Researcher: The target is a type II toxin-antitoxin system RelE/ParE family toxin from Paenibacillaceae.

Target sequence: MSSESYIQPFIEQMIRNYRVDIRFKQGVLTEDLADYPKGDLKLILKAILKRFKTNSNPHDTVPGWVLHGDLKGAYKIRLLDEGIRIVYRIAEERADVTIVEIYAVGPRKNEMAYQIAKNRKDW

Starting nanobody, numbered sequentially: QVQLQESGGGLVQAGGSLRLTCALSERDLSFYDLGWFRQPPGKEREFVASLDLDTGSTHYTDSVKGRFTISRDNAENTLYLQMNSLKTEDTAVYYCAAAFLPLDNLSDGYDYWGQGTQVTVSS

Backbone model:
Amino acid sequence: MSSESYIQPFIEQMIRNYRVDIRFKQGVLTEDLADYPKGDLKLILKAILKRFKTNSNPHDTVPGWVLHGDLKGAYKIRLLDEGIRIVYRIAEERADVTIVEIYAVGPRKNEMAYQIAKNRKDW
Amino acid sequence: QVQLQESGGGLVQAGGSLRLTCALSERDLSFYDLGWFRQPPGKEREFVASLDLDTGSTHYTDSVKGRFTISRDNAENTLYLQMNSLKTEDTAVYYCAAAFLPLDNLSDGYDYWGQGTQVTVSS
Repeated sequence: MSSESYIQPFIEQMIRNYRVDIRFKQGVLTEDLADYPKGDLKLILKAILKRFKTNSNPHDTVPGWVLHGDLKGAYKIRLLDEGIRIVYRIAEERADVTIVEIYAVGPRKNEMAYQIAKNRKDW
Repeated sequence: QVQLQESGGGLVQAGGSLRLTCALSERDLSFYDLGWFRQPPGKEREFVASLDLDTGSTHYTDSVKGRFTISRDNAENTLYLQMNSLKTEDTAVYYCAAAFLPLDNLSDGYDYWGQGTQVTVSS
């Protein structure tokens, strides 16, 4: 069993239910998520799902979601109890679907999630 | 995707018992909640019971609490609904269903359904 067994259903659900096409930058599935236990993986996926669950505009700006400096243009999701950060961008907004790219998942500690995202920045 | 197939329905006297079985596909289901629903004659399909496969948490509609038990056999990849003290009002087509990454433990996000099995409770 691999991450592909749950990632594909997750991507399909996000498109079907929320019109969001979640895409993972190289390294996210194979490096960032590789060492998390299933309980944390479930919470990470639920946190992404919750961010885009609303019927409102996915570009709505909430204080605390927006990143600054080197990562300006990206957003963060915080799992405070787990000390996990998820960094994403809204890459494209089509008529029927919004494309969201996940750049990094990692610890808040020592700003590791943000350092990972900076290494993958392509915008 | 998960495939579900119900069996074990039939005719039973009021006060009797019946055990429904739902065969699940061989996919990893750790990110799913499983549930039973029913559709009484001439009525809309309604929630009966749910099981969170990760935590083991269960929920029941009020009319079946204390009489029905949802459970799973991990080795046989099978979901059960034990129905005791059956009443004529329990007559319905019973469906098993699966929800991927539900945000609530009840009813939300059930996208995968079996074909149903008839339960008839006679007086």

Modeller: All structures and binding outcomes here are computed predictions, not measurements.

Researcher: What happens when the binder's CDR3 takes leucine 101 to phenylalanine and leucine 103 to serine?

Modeller: The modelled interface deteriorates, and the starting design stays the current lead. Leu101 rests against the target's Phe10, Lys42, Leu45 and Lys46, and Leu103 against its Lys46, Leu49, Lys50 and Lys53. Lysine stems are greasy enough to suit leucine. The variant has no reliable placement; phenylalanine may be too bulky, or serine too small and polar.

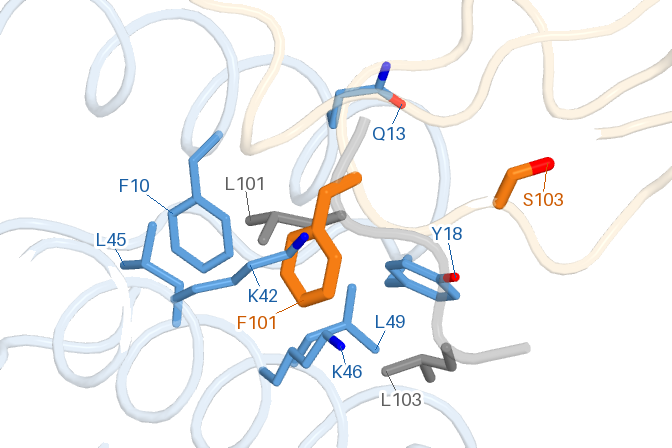
Leucine 101 to phenylalanine and leucine 103 to serine near target Phe10, Leu45 and Leu49, with old side chains gray, new ones orange and target residues blue. Each close-up shows one of several predicted models, with close polar atoms joined by dashes; only those that persist from model to model count as bonds in the text.

Researcher: And arginine 27 to tyrosine in CDR1, with phenylalanine 100 to isoleucine and leucine 103 to lysine in CDR3?

Modeller: That is expected to reduce affinity, and no dependable pose emerges. Arg27 has no lasting contact, but Phe100 covers the target's Tyr6, Pro9 and Phe10. Losing that ring could hurt, as could putting a positive charge among the target's lysines.

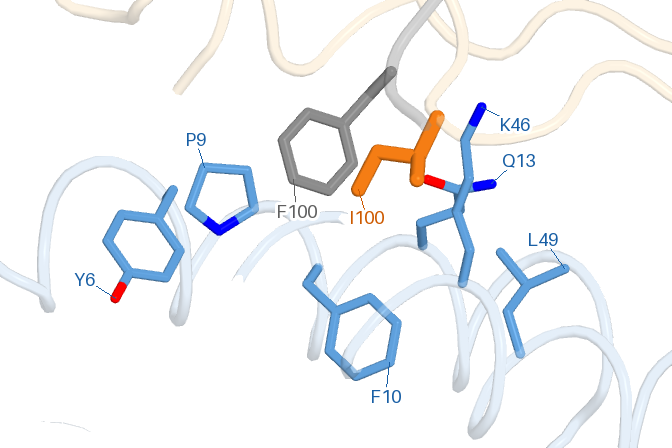
Phenylalanine 100 to isoleucine beside target Tyr6, Pro9 and Phe10.

Researcher: What about leucine 103 to tyrosine and tyrosine 112 to valine, both in CDR3?

Modeller: The modelled interface deteriorates, with the binder's position uncertain. Tyr112 has no stable partner, so I suspect tyrosine fits poorly in Leu103's place by the target's Leu49, though the edits aren't separated.

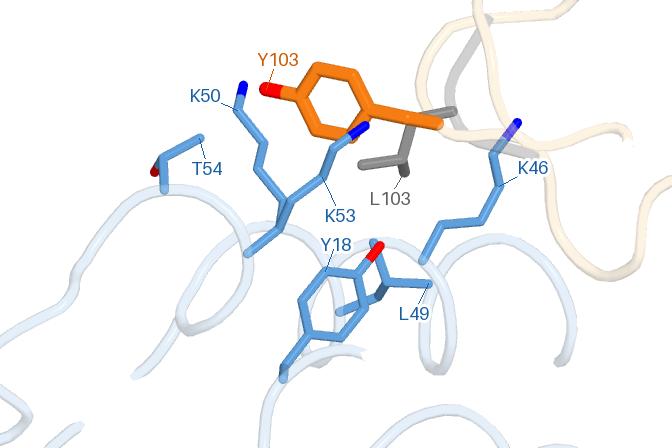
Leucine 103 to tyrosine near target Lys46, Leu49, Lys50 and Lys53.

Researcher: Serine 30 to threonine in CDR1, with aspartate 111 to alanine in CDR3?

Modeller: The pair is expected to enhance affinity and becomes the current lead. Ser30 only grazes the target's Lys38 and Lys42, whereas Thr30, with its extra methyl, packs against Lys38. Yet two salt bridges go: binder Asp111 to target Arg16, and binder Asp28 to target Lys38. Exposed charge pairs may be worth little here.

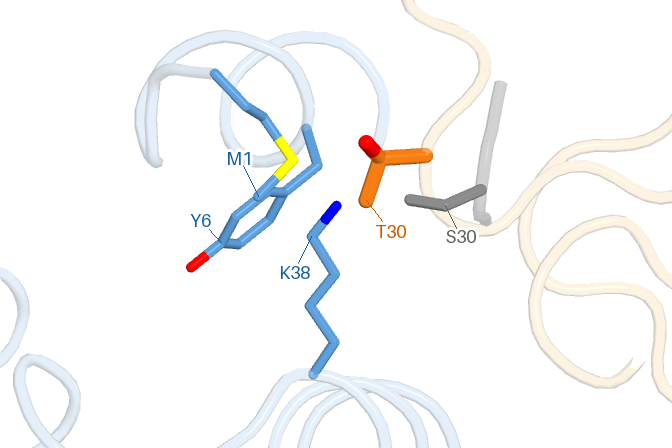
Serine 30 to threonine near target Tyr6 and Lys38.

Researcher: Aspartate 28 to asparagine in CDR1, plus leucine 106 to threonine and glycine 109 to leucine in CDR3?

Modeller: Predicted affinity holds about level, so none is kept. Position 28's hydrogen bond to the target's Ser5 fades to a light touch, while binder Leu101 gains packing on target Lys42. Positions 106 and 109 have no consistent contact before or after.

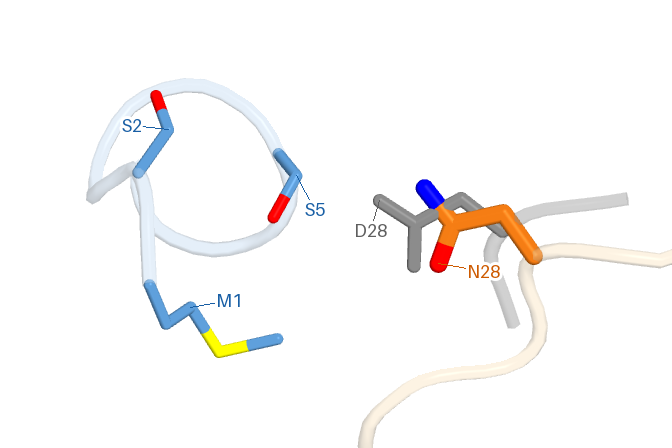
Aspartate 28 to asparagine near target Ser2 and Ser5.

Researcher: Suppose glycine 109 to leucine comes with leucine 34 to isoleucine in CDR1.

Modeller: The modelled interface improves, and both edits carry forward. Position 34 stays clear of the target, while Leu109 now brushes its Arg16, Asn17 and Tyr18. Binder Leu101 gains packing on target Lys42 and Leu49, although Asp54 loses packing on Lys42 and Pro102 its backbone hydrogen bond to Lys46. CDR3 may be settling differently, but neither edit can take sole credit.

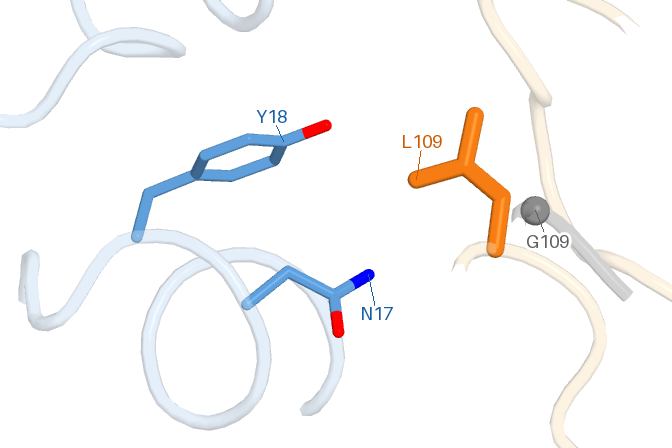
Glycine 109 to leucine beside target Asn17 and Tyr18.

Researcher: Phenylalanine 31 to methionine and aspartate 33 to asparagine in CDR1, with aspartate 54 to glutamate in CDR2?

Modeller: Affinity is expected to fall sharply, and the pose becomes unreliable. In the current lead, Phe31 nestles among the target's Tyr6, Lys38, Leu41, Lys42 and Leu45. Asp54 pairs with both those lysines, and Asp33 skims Lys42. A lost ring, a lost charge and a longer acid could each disturb this patch.

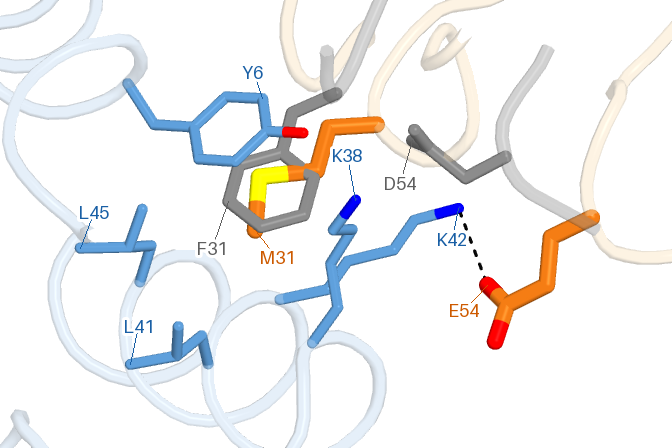
Phenylalanine 31 to methionine and aspartate 54 to glutamate near target Tyr6, Lys38 and Lys42.

Researcher: What does proline 102 to valine do alone in CDR3?

Modeller: It is expected to reduce affinity. Proline only grazes the target's Lys46, and valine adds just a touch on Gln13. Elsewhere, binder Phe31 loses target Lys38, Leu101 loses Leu49, and Asp54 loses its salt bridge to Lys42. New bonds from binder Asp28 to Lys38 and Thr30 to Lys42 apparently don't compensate. Proline probably holds the loop in shape.

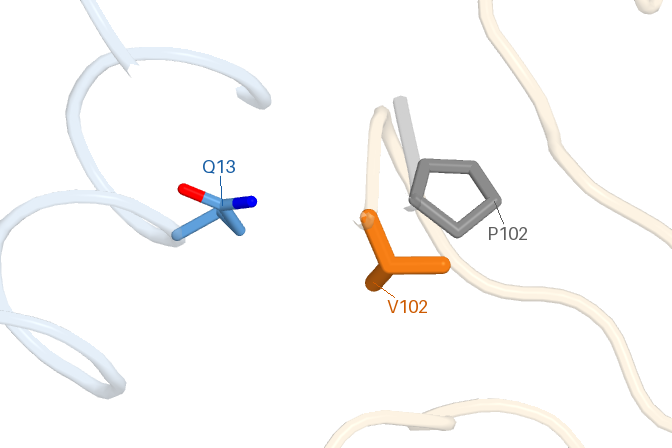
Proline 102 to valine near target Gln13.

Researcher: And serine 107 to proline, in the same loop?

Modeller: The modelled interface improves greatly, giving a new current lead. Neither residue has a lasting target contact, so contacts don't explain it. Proline restricts the backbone and may hold CDR3 ready to bind.

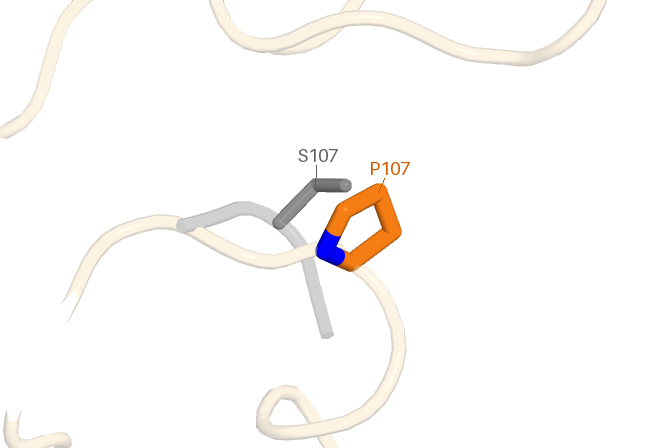
Serine 107 to proline, with no target residue close enough to draw.

Researcher: Phenylalanine 31 to tyrosine together with phenylalanine 100 to tyrosine?

Modeller: The modelled interface deteriorates badly, leaving no trustworthy pose. Phe31 lies by the target's Leu41 and Leu45, and Phe100 by its Pro9 and Phe10. Each edit adds just a hydroxyl, so at least one site seems to lack room or a polar partner for it.

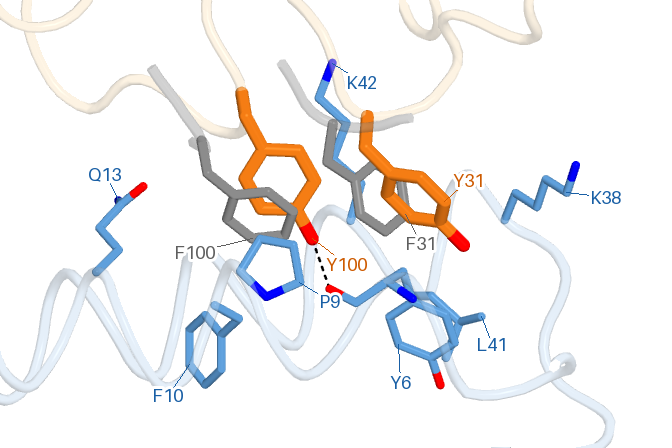
Phenylalanine to tyrosine at 31 and 100, near target Tyr6, Pro9, Phe10 and Leu41.

Researcher: Aspartate 104 to glutamate in CDR3?

Modeller: Expected affinity is essentially unchanged, and the edit isn't kept. Both acids form a salt bridge with the target's Lys53, whose flexibility probably accommodates either length. Binder Phe100 loses packing on target Gln13 at no evident cost.

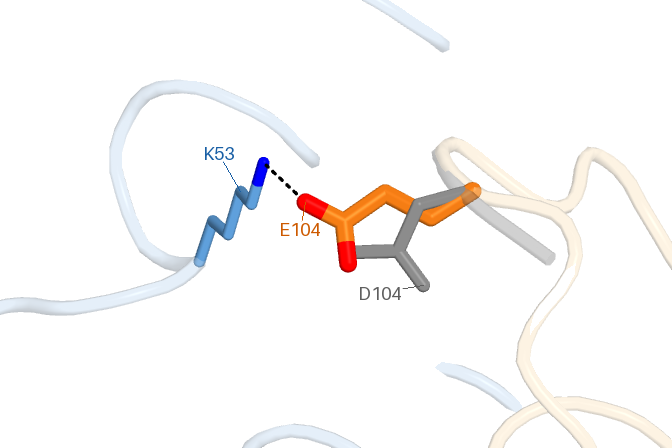
Aspartate 104 to glutamate beside target Lys53.

Researcher: How about leucine 106 to threonine by itself?

Modeller: The modelled interface is much the same, and the current lead stands. Neither side chain engages the target consistently, which may explain the tolerance.

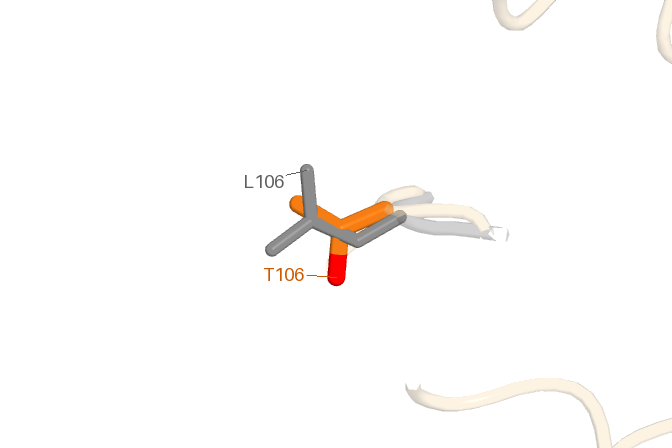
Leucine 106 to threonine, with no target residue within drawing range.

Researcher: Aspartate 28 to asparagine and aspartate 104 to glutamate, joined by aspartate 108 to proline in CDR3?

Modeller: Together they are expected to enhance affinity, and all three enter the current lead. Asn28 gives up the hydrogen bond to the target's Ser5, Glu104 keeps the bridge to Lys53, and Pro108 keeps a backbone hydrogen bond to Arg16. With no new contact to explain the gain, stiffening by proline is plausible, but that edit isn't isolated.

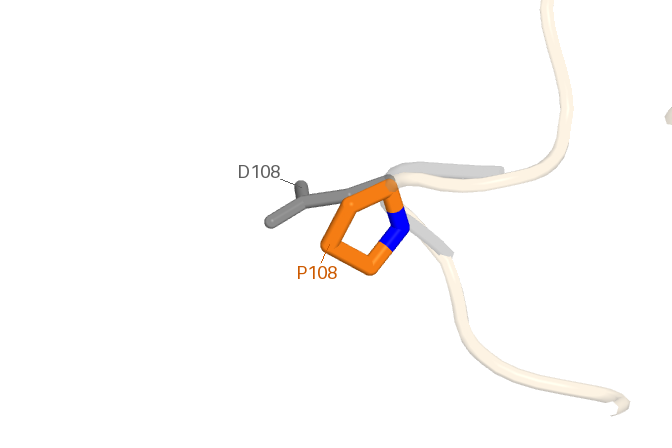
Aspartate 108 to proline, with no target residue near enough to show.

Researcher: Tyrosine 32 to asparagine in CDR1 and tyrosine 110 to phenylalanine in CDR3?

Modeller: A large drop in affinity is predicted, with no credible pose. Tyr32 leans on the target's Pro9, which small, polar asparagine would cover poorly. Tyr110 bonds to target Arg16 through its backbone, as phenylalanine also could. That points toward position 32, though Tyr110's hydroxyl may matter too.

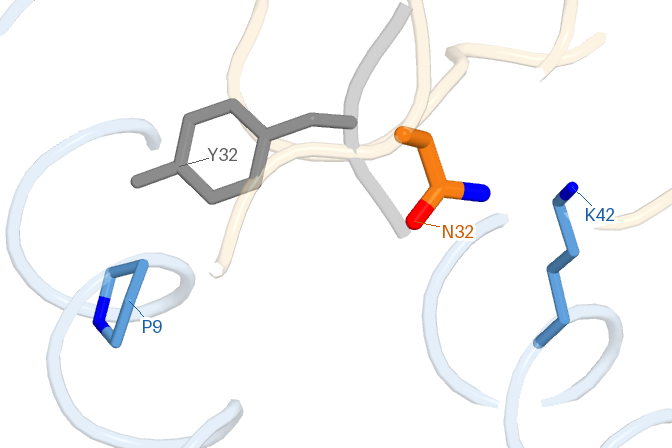
Tyrosine 32 to asparagine, overlaid on the earlier design's pose, near target Pro9 and Lys42.

Researcher: Aspartate 54 to glutamate, leucine 101 to asparagine and tyrosine 112 to proline?

Modeller: The modelled interface deteriorates severely, and the binder's placement is uncertain. Asparagine would put a polar amide where Leu101 meets the target's Leu45 and Leu49. Glutamate could misalign the bridges to target Lys38 and Lys42. Tyr112 merely skims target Glu12, but proline might distort the loop's base.

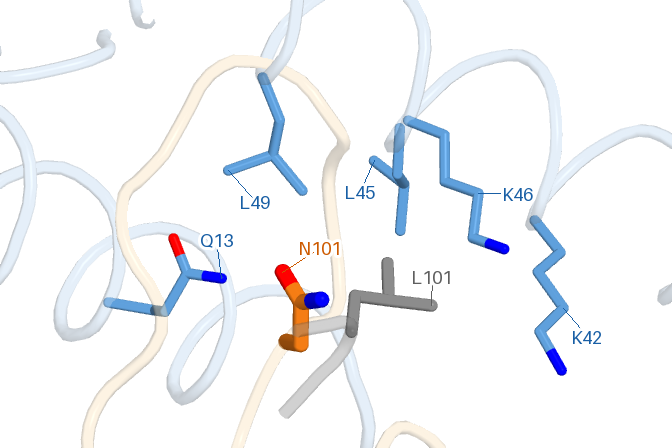
Leucine 101 to asparagine, overlaid on the earlier design's pose, near target Lys42, Leu45 and Leu49.

Researcher: Threonine 30 to serine with phenylalanine 31 to threonine?

Modeller: These CDR1 edits are expected to reduce affinity greatly, and no firm pose remains. Thr30 now only brushes the target's Lys38, so the likelier cause is that a short threonine cannot fill Phe31's space.

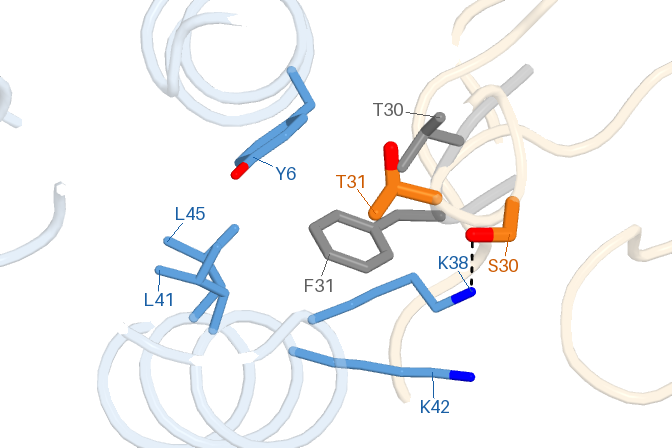
Phenylalanine 31 to threonine and threonine 30 to serine near target Tyr6, Lys38 and Leu41.

Researcher: And phenylalanine 31 to glycine alone?

Modeller: Predicted affinity falls steeply, again without a reliable pose. This isolates position 31. Glycine removes the ring lying against the target's Tyr6, Leu41 and Leu45 and loosens the backbone, suggesting Phe31 is an anchor.

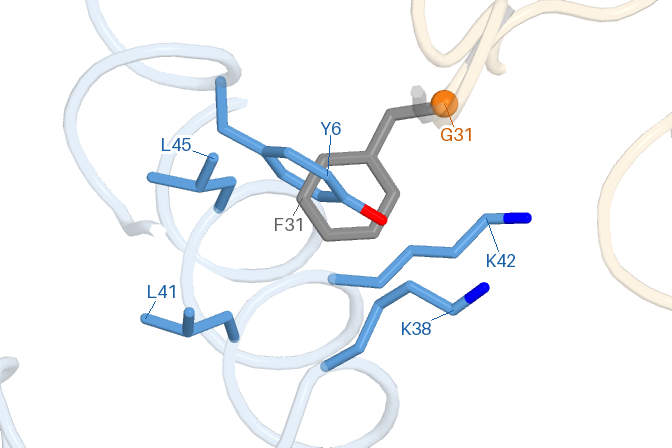
Phenylalanine 31 to glycine beside target Tyr6, Leu41 and Leu45.

Researcher: Asparagine 28 to tyrosine, threonine 55 to glutamine in CDR2, and phenylalanine 100 to isoleucine?

Modeller: The modelled interface deteriorates markedly. Positions 28 and 55 lose faint contacts with the target's Ser5 and Lys42, respectively. Ile100 packs against target Pro9, Phe10 and Gln13, but loses Tyr6, Leu45 and the backbone hydrogen bond to Gln13. Binder Leu101 gains Phe10 but loses Leu49 and its own Gln13 bond, and Leu103 slips off Lys53. Isoleucine probably cannot match the ring's reach, though the other edits may contribute.

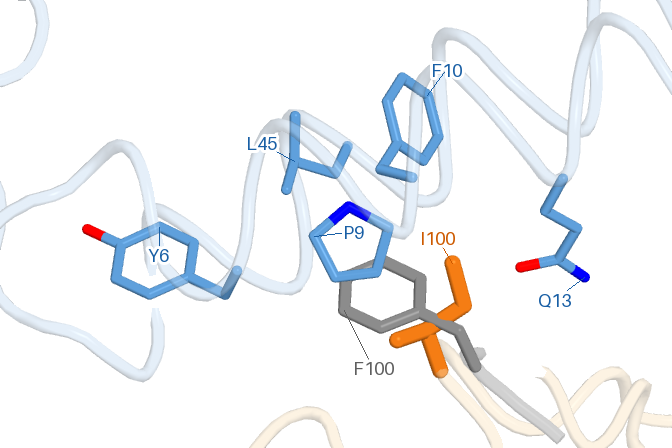
Phenylalanine 100 to isoleucine near target Tyr6, Pro9, Phe10 and Gln13.

Researcher: Which design comes out best?

Modeller: The current lead, carrying Asn28, Thr30, Ile34, Glu104, Pro107, Pro108, Leu109 and Ala111. It has a confidently modelled interface and is predicted to bind far better than the start.

Final sequence: QVQLQESGGGLVQAGGSLRLTCALSERNLTFYDIGWFRQPPGKEREFVASLDLDTGSTHYTDSVKGRFTISRDNAENTLYLQMNSLKTEDTAVYYCAAAFLPLENLPPLYAYWGQGTQVTVSS

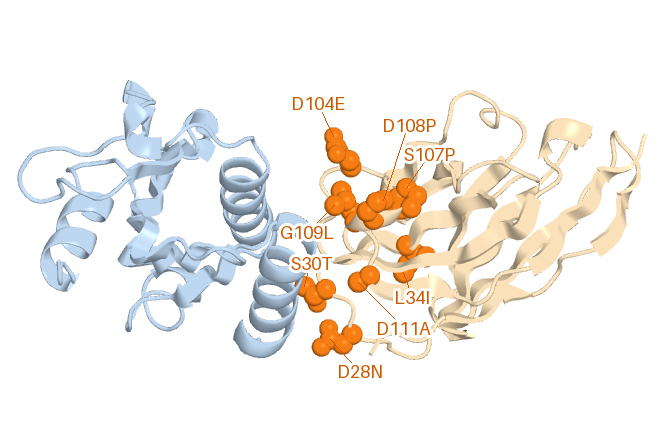
The final complex, with the target pale blue, the binder pale orange and side chains differing from the start as orange spheres.

Researcher: What does this target want from a binder?

Modeller: The predictions favor hydrophobic side chains on its helices, flanked by acids. Binder Phe31 and Phe100 cover the patch around target Tyr6, Phe10 and Leu45, with Tyr32 on Pro9. Leu101 and Leu103 follow the helix from target Lys42 to Lys53. Asp52 and Asp54 pair with target Lys42, Asp54 also with Lys38, and either acid at 104 with Lys53.

They also favor prolines at binder 102 and 107, and possibly 108, probably for loop shape. Backbone hydrogen bonds hold the target's Gln13 and Arg16, while binder Leu109 and Ala111 rest on Asn17 and Arg16. They disfavor removing the ring at 31 and, from combined edits only, replacing Phe100, Leu101, Leu103 or Tyr32, adding hydroxyls to both phenylalanines, or lengthening Asp54.